The starting design is a 93-residue helical minibinder that lies against helices of a bacterial transcriptional regulator.

Target sequence: MNSYHDDKEDLLRRLKKIEGQIKGIQKMIEKDTYCVDVLIQVAAVRSAINSVGKILLKSHTLGCVKDAINTEKQDDMIDELVDTFMKFMK

Starting binder: MTIAELMKRWTGDQLLAAALLFLDMYAAHAEGEEAEDGEEVFEEGLARAVRRQRRLAPVSDEQVHTVVAAFYSGGHGIPEEEALGSDFPVLRR

The predicted pose of the binder on its target:
């Protein structure tokens, strides 16, 4: 089962909005818009894509734990869980 | 002994609580990265996440400390044994 199935509609909606924001940035650059105004929009896109990443990380982490708890795969799941904790904090 | 080796002795409910605590700490870290006073924002979020898990889950103070140690080991790049031996004042709030 794909861990983000219940979030799929929300994820796609967020990505569609991000696509529009990126196209907006392209138009601002084509029109020589003031650099700081472009940077504000770049920051908004970064925040929006980070939110998509957080949803995916949550879905992945909870899915792995729920699927492996009380099974013979539990030790491998724990190794992955700790590895995930340490990778995504940098 | 590694953090993963310690956690392999925990029950499934305790492992789920650990995962939920990690996700809450990650969210607090992200809020801190976006805020001007980010360290204070992060510490408040971390303290709130810890209090929530202690209230809702069958986890000991030592198990909460282990999860927090994993978070700081990854985030600050310190060795796991050093993190496990560290005192985190936020846990006393």
């Amino acid at each position: 089962m794909n861990s983000y199935h219940d979030d799929k509609e929300d994820l796609l909606r967020r990505l569609k909005k991000i696509e529009g924001q990126i196209k907006g940035i392209q138009k601002m650059i084509e029109k020589d818009t003031y650099c700081v105004d472009v940077l504000i929009q770049v920051a908004a896109v970064r925040s929006a894509i980070n939110s998509v990443g957080k949803i995916l990380l949550k879905s992945h982490t909870l899915g792995c734990v729920k699927d492996a708890i009380n099974t013979e795969k539990q030790d491998d799941m724990i190794d992955e869980l700790v590895d995930t904790f340490m990778k995504f904090m940098k | 002994m590694t953090i993963a080796e310690l956690m392999k002795r925990w029950t499934g409910d305790q492992l789920l609580a650990a995962a939920l605590l990690f996700l809450d700490m990650y969210a607090a870290h992200a809020e801190g990265e976006e805020a001007e006073d980010g360290e204070e924002v992060f510490e408040e979020g971390l303290a709130r996440a810890v209090r929530r898990q202690r209230r809702l889950a069958p986890v000991s103070d030592e198990q909460v400390h282990t999860v927090v140690a994993a978070f700081y080991s990854g985030g600050h790049g310190i060795p796991e044994e050093e993190a496990l031996g560290s005192d985190f004042p936020v846990l006393r709030r």

The binder's first helix meets target Asp75, Ile78, Asp79 and Val82. Its second covers a largely hydrophobic surface that includes target Leu57, Leu62, Phe85 and Met89, while its fourth and fifth reach target Phe85, Met86 and Met89. All structures and outcomes here are computed predictions, untested in the laboratory. Each round makes one change to the parent, the best binder so far.

## Round 1: Ala30Leu

Q: Ala30, in the binder's second helix, only grazes target Lys54. What does Ala30Leu do?

A: The variant ranks far higher and becomes the parent. Leu30 rests against target Asn50 and Lys54, and binder Met7 gains contact with target Phe85. The longer side chain probably fills space that alanine leaves open.

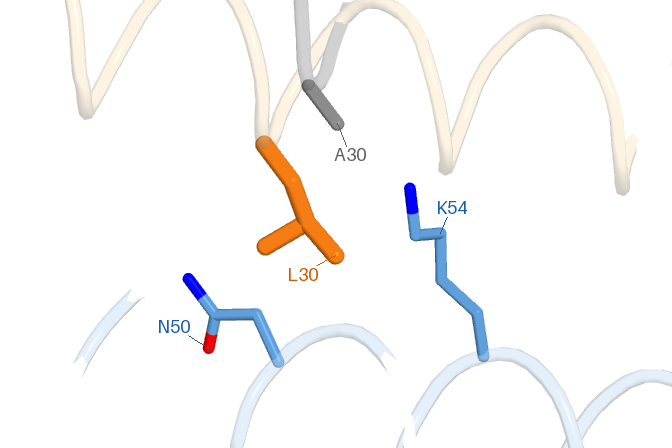
Ala30Leu beside target Asn50 and Lys54, with the old side chain gray, the new one orange and target residues blue. The close-ups each come from a single predicted structure, whose polar contacts are dashed; the discussion ignores those that don't recur across predictions.

## Round 2: Glu34His

Q: Further along that helix, Glu34 touches target Ser47 and hydrogen-bonds to target Asn50. How does Glu34His fare?

A: Predicted binding is weaker, so the parent stays. His34 hydrogen-bonds to target Arg46 and Asn50 but leaves Ser47. Glutamate's negative charge may better suit a site near arginine.

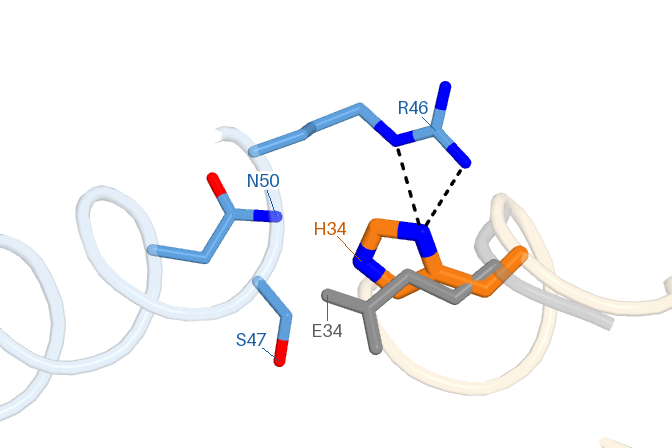
Glu34His with target Arg46, Ser47 and Asn50.

## Round 3: Trp10Gln

Q: Trp10, in a binder loop, just brushes target Gln74. What follows from Trp10Gln?

A: The calculation strongly disfavors it. Gln10 brushes the same residue, but binder Met7, Leu20 and Phe22 lose contacts. Tryptophan may help position the helices on either side.

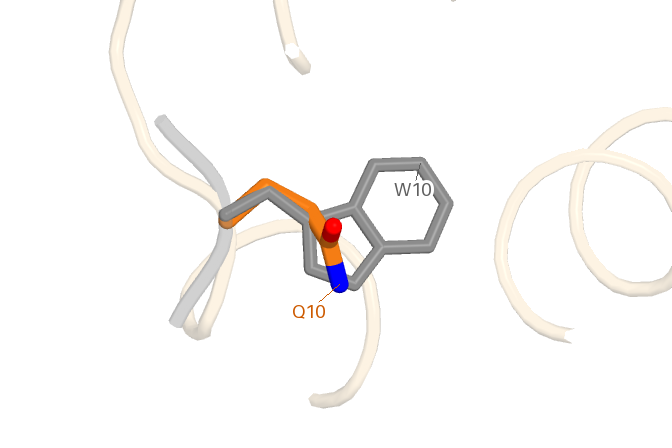
Trp10Gln, with no target residue near enough to draw.

## Round 4: Tyr26Asp

Q: Tyr26, in the binder's second helix, nestles among target Lys54, Leu57, Phe88 and Met89. Where does Tyr26Asp rank?

A: It ranks far lower, and the binder cannot be placed reliably. A short, charged side chain is probably a poor substitute for a ring in this mostly hydrophobic patch.

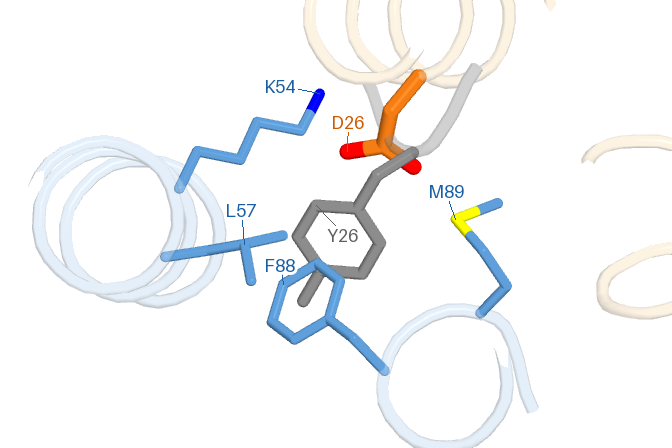
Tyr26Asp with target Lys54, Leu57, Phe88 and Met89.

## Round 5: Ala4Ile

Q: Ala4, in the binder's first helix, sits against target Val82. What happens with Ala4Ile?

A: Predicted binding is much weaker, and no dependable arrangement of the complex emerges. The helices may approach too closely here to admit a branched side chain.

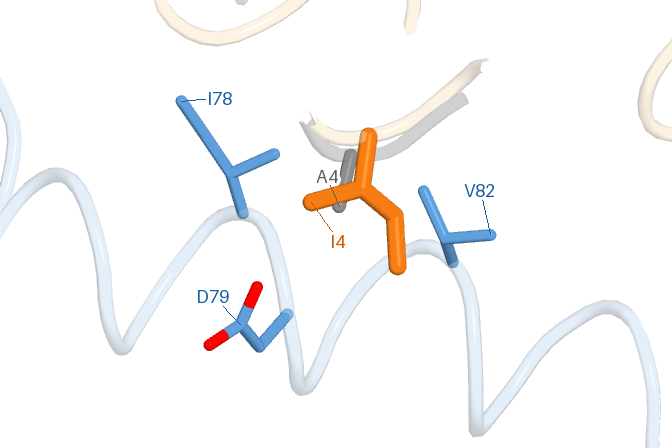
Ala4Ile with target Ile78, Asp79 and Val82.

## Round 6: Leu23Gly

Q: Leu23, in the binder's second helix, contacts target Leu57, Lys58, Thr61 and Leu62. How does Leu23Gly compare?

A: It ranks lower. Gly23 makes no lasting contact, although binder Ala19 now meets target Thr61. Lost hydrophobic packing is the likely cost, and glycine may also loosen the helix.

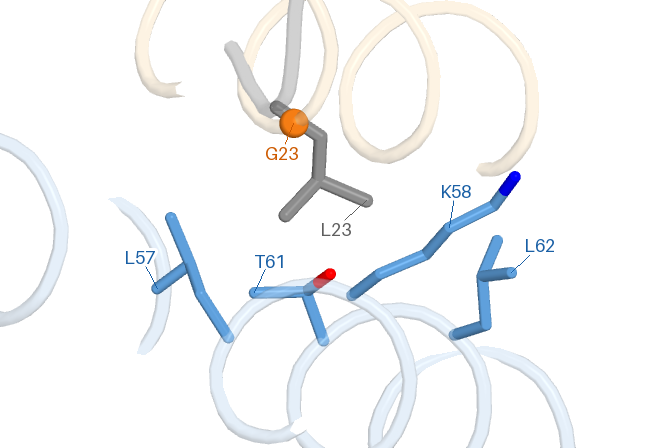
Leu23Gly with target Leu57, Lys58, Thr61 and Leu62.

## Round 7: Met7Trp

Q: Met7, in the binder's first helix, leans on target Phe85. What is the effect of Met7Trp?

A: The change is disfavored by the calculation. Trp7 reaches target Val82 as well as Phe85, but binder Leu20, Phe22 and Ala70 lose contacts. The bulky ring may push other parts of the interface apart.

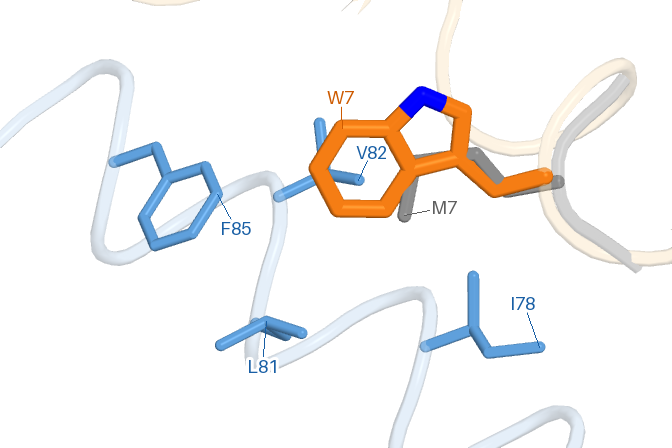
Met7Trp with target Ile78, Leu81, Val82 and Phe85.

## Round 8: Lys8Asn

Q: Lys8, in the same binder helix, touches target Asp75 and Ile78 and forms a salt bridge with target Asp79. How does Lys8Asn do?

A: It ranks far below the parent, with no trustworthy placement on the target. Short, neutral asparagine cannot form the salt bridge, which probably anchors this helix.

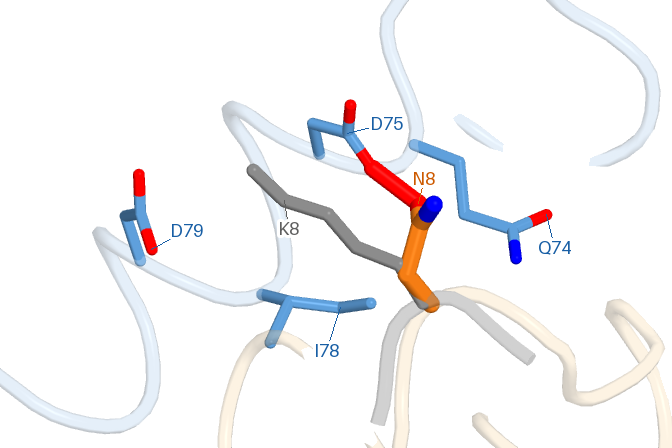
Lys8Asn with target Gln74, Asp75, Ile78 and Asp79.

## Round 9: Ala18Tyr

Q: Ala18, in the binder's second helix, scarcely reaches target Phe85. What comes of Ala18Tyr?

A: Much weaker binding is predicted. Tyr18 finds no stable partner on the target, and binder Ile3, Met7 and Leu20 lose contacts. The ring may crowd the binder's own helices.

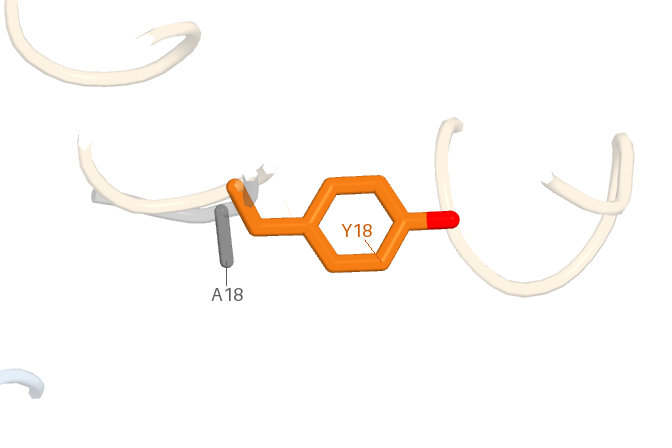
Ala18Tyr, with no target residue close enough to show.

## Round 10: Leu23Phe

Q: Binder Leu23 still lies among target Leu57, Lys58, Thr61 and Leu62. What about Leu23Phe?

A: This variant ranks lower. Phe23 lies against target Lys54 and Lys58, giving up Leu57, Thr61 and Leu62. The rigid ring seems a poor fit for leucine's niche.

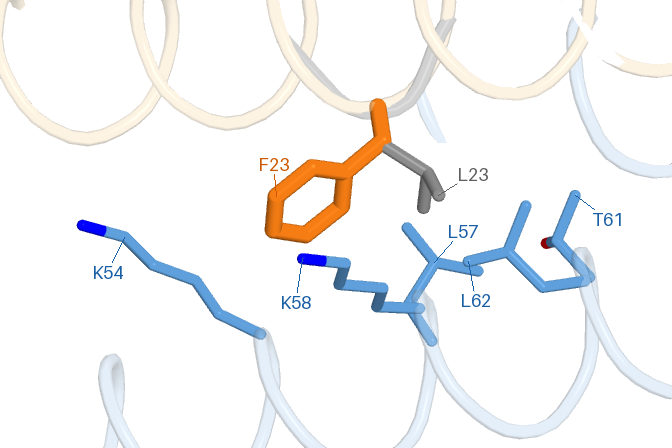
Leu23Phe with target Lys54, Leu57, Lys58, Thr61 and Leu62.

## Round 11: Phe71Ala

Q: Phe71, in the binder's fourth helix, rests on target Met89. How does Phe71Ala fare?

A: The calculation favors it, and it becomes the parent. Ala71 meets target Phe85, binder Ala19 and Phe22 gain target Leu81, and binder Met7 moves from target Phe85 to Val82. Binder Leu16 and Leu20 lose target Val65 and Leu62, respectively. Removing the ring may let the binder settle closer around target Leu81.

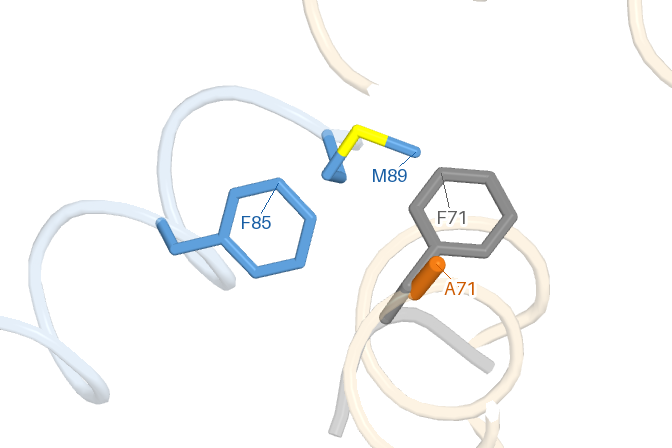
Phe71Ala with target Phe85 and Met89.

## Round 12: Lys8Arg

Q: Binder Lys8 retains its contacts with target Asp75 and Ile78 and its salt bridge to Asp79. What does Lys8Arg do?

A: Predicted binding weakens. Arg8 keeps those contacts and adds a salt bridge to target Asp75. Elsewhere some contacts form, but binder Ala4 and Met7 lose target Val82, and binder Ala19 loses target Leu81. The larger side chain may shift this parent's fit.

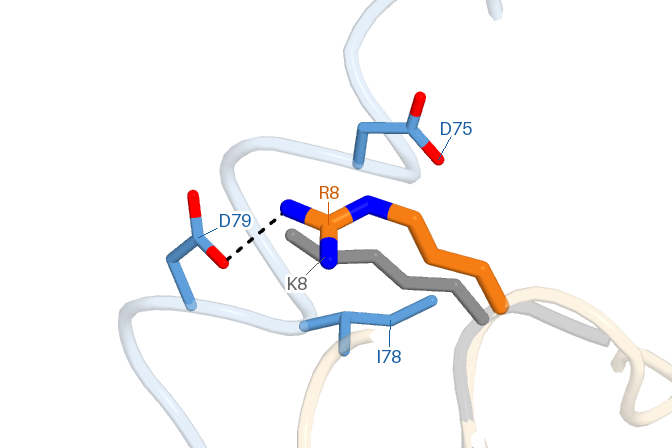
Lys8Arg with target Asp75, Ile78 and Asp79.

## Round 13: Gly75Arg

Q: Gly75, in the binder's fourth helix, skims target Met89 and Lys90. Where does Gly75Arg rank?

A: It ranks higher and is carried forward. Arg75 only grazes target Met89, while binder Ala70 gains target Met86. These contacts explain little; replacing glycine may steady the helix.

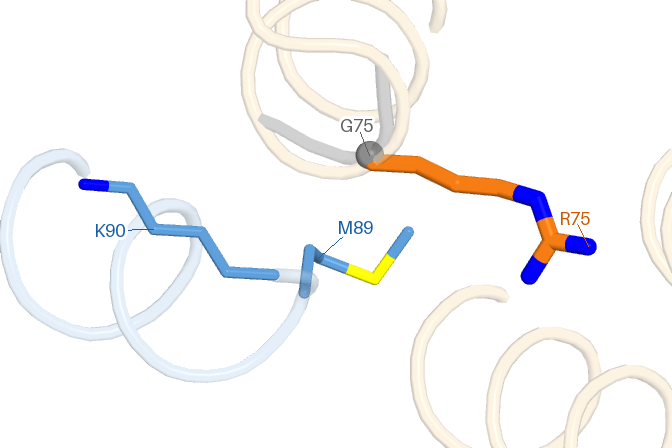
Gly75Arg with target Met89 and Lys90.

## Round 14: Leu23Val

Q: In this parent too, binder Leu23 touches target Leu57, Lys58, Thr61 and Leu62. How does Leu23Val compare?

A: The ranking is about the same, and the parent stays. Val23 keeps target Lys58 and Thr61, and binder Ala27 gains target Lys54. Valine apparently preserves enough packing, unlike glycine, without phenylalanine's bulk.

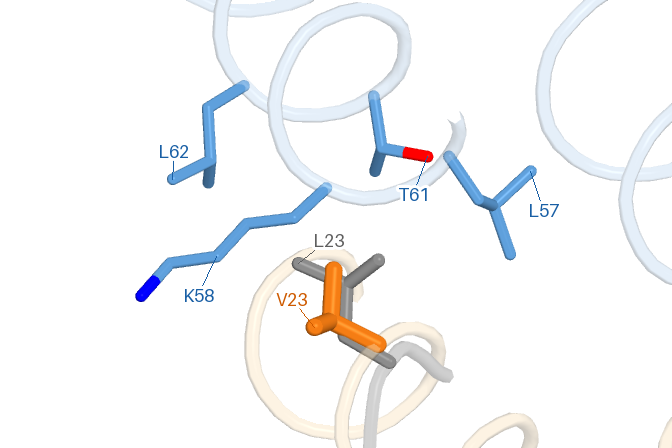
Leu23Val with target Leu57, Lys58, Thr61 and Leu62.

## Round 15: Leu15Asn

Q: Leu15, in the binder's second helix, contacts target Gln74 and Ile78. What happens with Leu15Asn?

A: Predicted binding is essentially unchanged, so leucine remains. Asn15 keeps only target Ile78, suggesting that a hydrophobic side chain is not essential here.

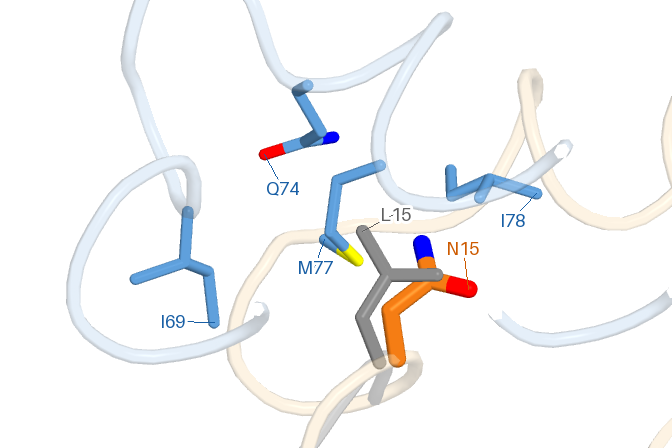
Leu15Asn with target Ile69, Gln74, Met77 and Ile78.

## Round 16: Lys8Arg

Q: Binder Lys8 still meets target Asp75, Ile78 and Asp79. How does Lys8Arg fare in a parent carrying Gly75Arg?

A: It ranks about level and is not kept. Arg8 touches the same residues, bridging only to target Asp79, while binder Ala4 loses target Val82 and binder Ala70 loses target Met86. Positive charge probably matters most, with arginine's cost depending on the parent.

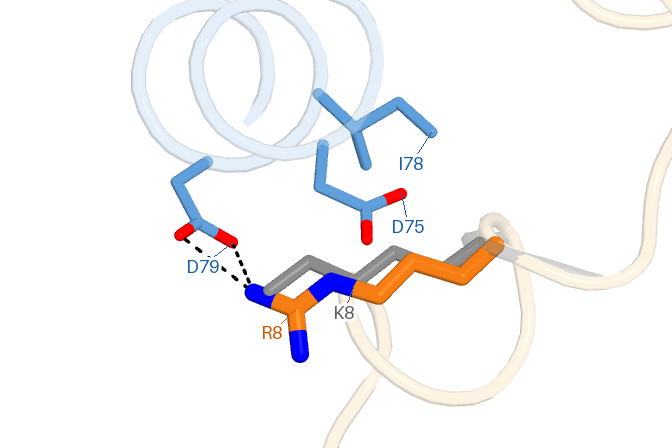
Lys8Arg beside target Asp75, Ile78 and Asp79.

## What the target wants

The best design combines Ala30Leu, Phe71Ala and Gly75Arg. It ranks far higher than the start, and its interface is predicted with confidence.

Final binder: MTIAELMKRWTGDQLLAAALLFLDMYAAHLEGEEAEDGEEVFEEGLARAVRRQRRLAPVSDEQVHTVVAAAYSGRHGIPEEEALGSDFPVLRR

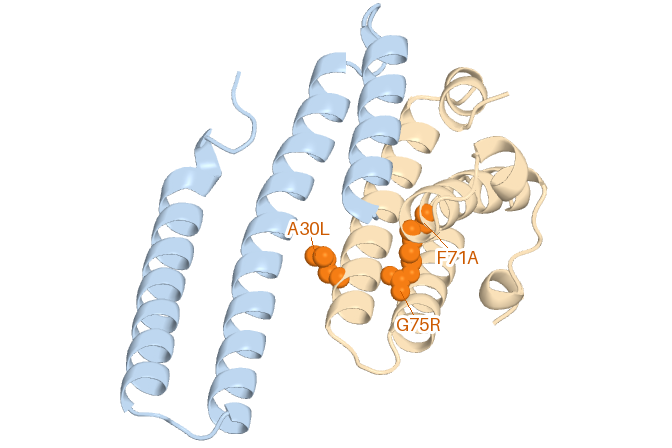
The final complex, with the target pale blue, the binder pale orange and side chains that differ from the start as orange spheres.

The predictions favor hydrophobic side chains of well-matched size along the binder's second helix: leucine or valine at 23 against target Lys58 and Thr61, tyrosine at 26 against target Leu57 and Phe88, and leucine at 30 against target Asn50 and Lys54. Binder Phe22, never varied, covers target Leu81, Val82 and Phe85. On either side of this core, they favor a positive residue at binder position 8 facing target Asp79, with lysine at least as good as arginine, and glutamate over histidine at binder position 34.

Elsewhere in the binder, the predictions favor alanine at 71, tryptophan at 10 and arginine at 75, although the latter two hardly touch the target, and they tolerate asparagine at 15. They disfavor added bulk at binder positions 4, 7 and 18, glycine or phenylalanine at 23, aspartate at 26, and loss of the charge at 8.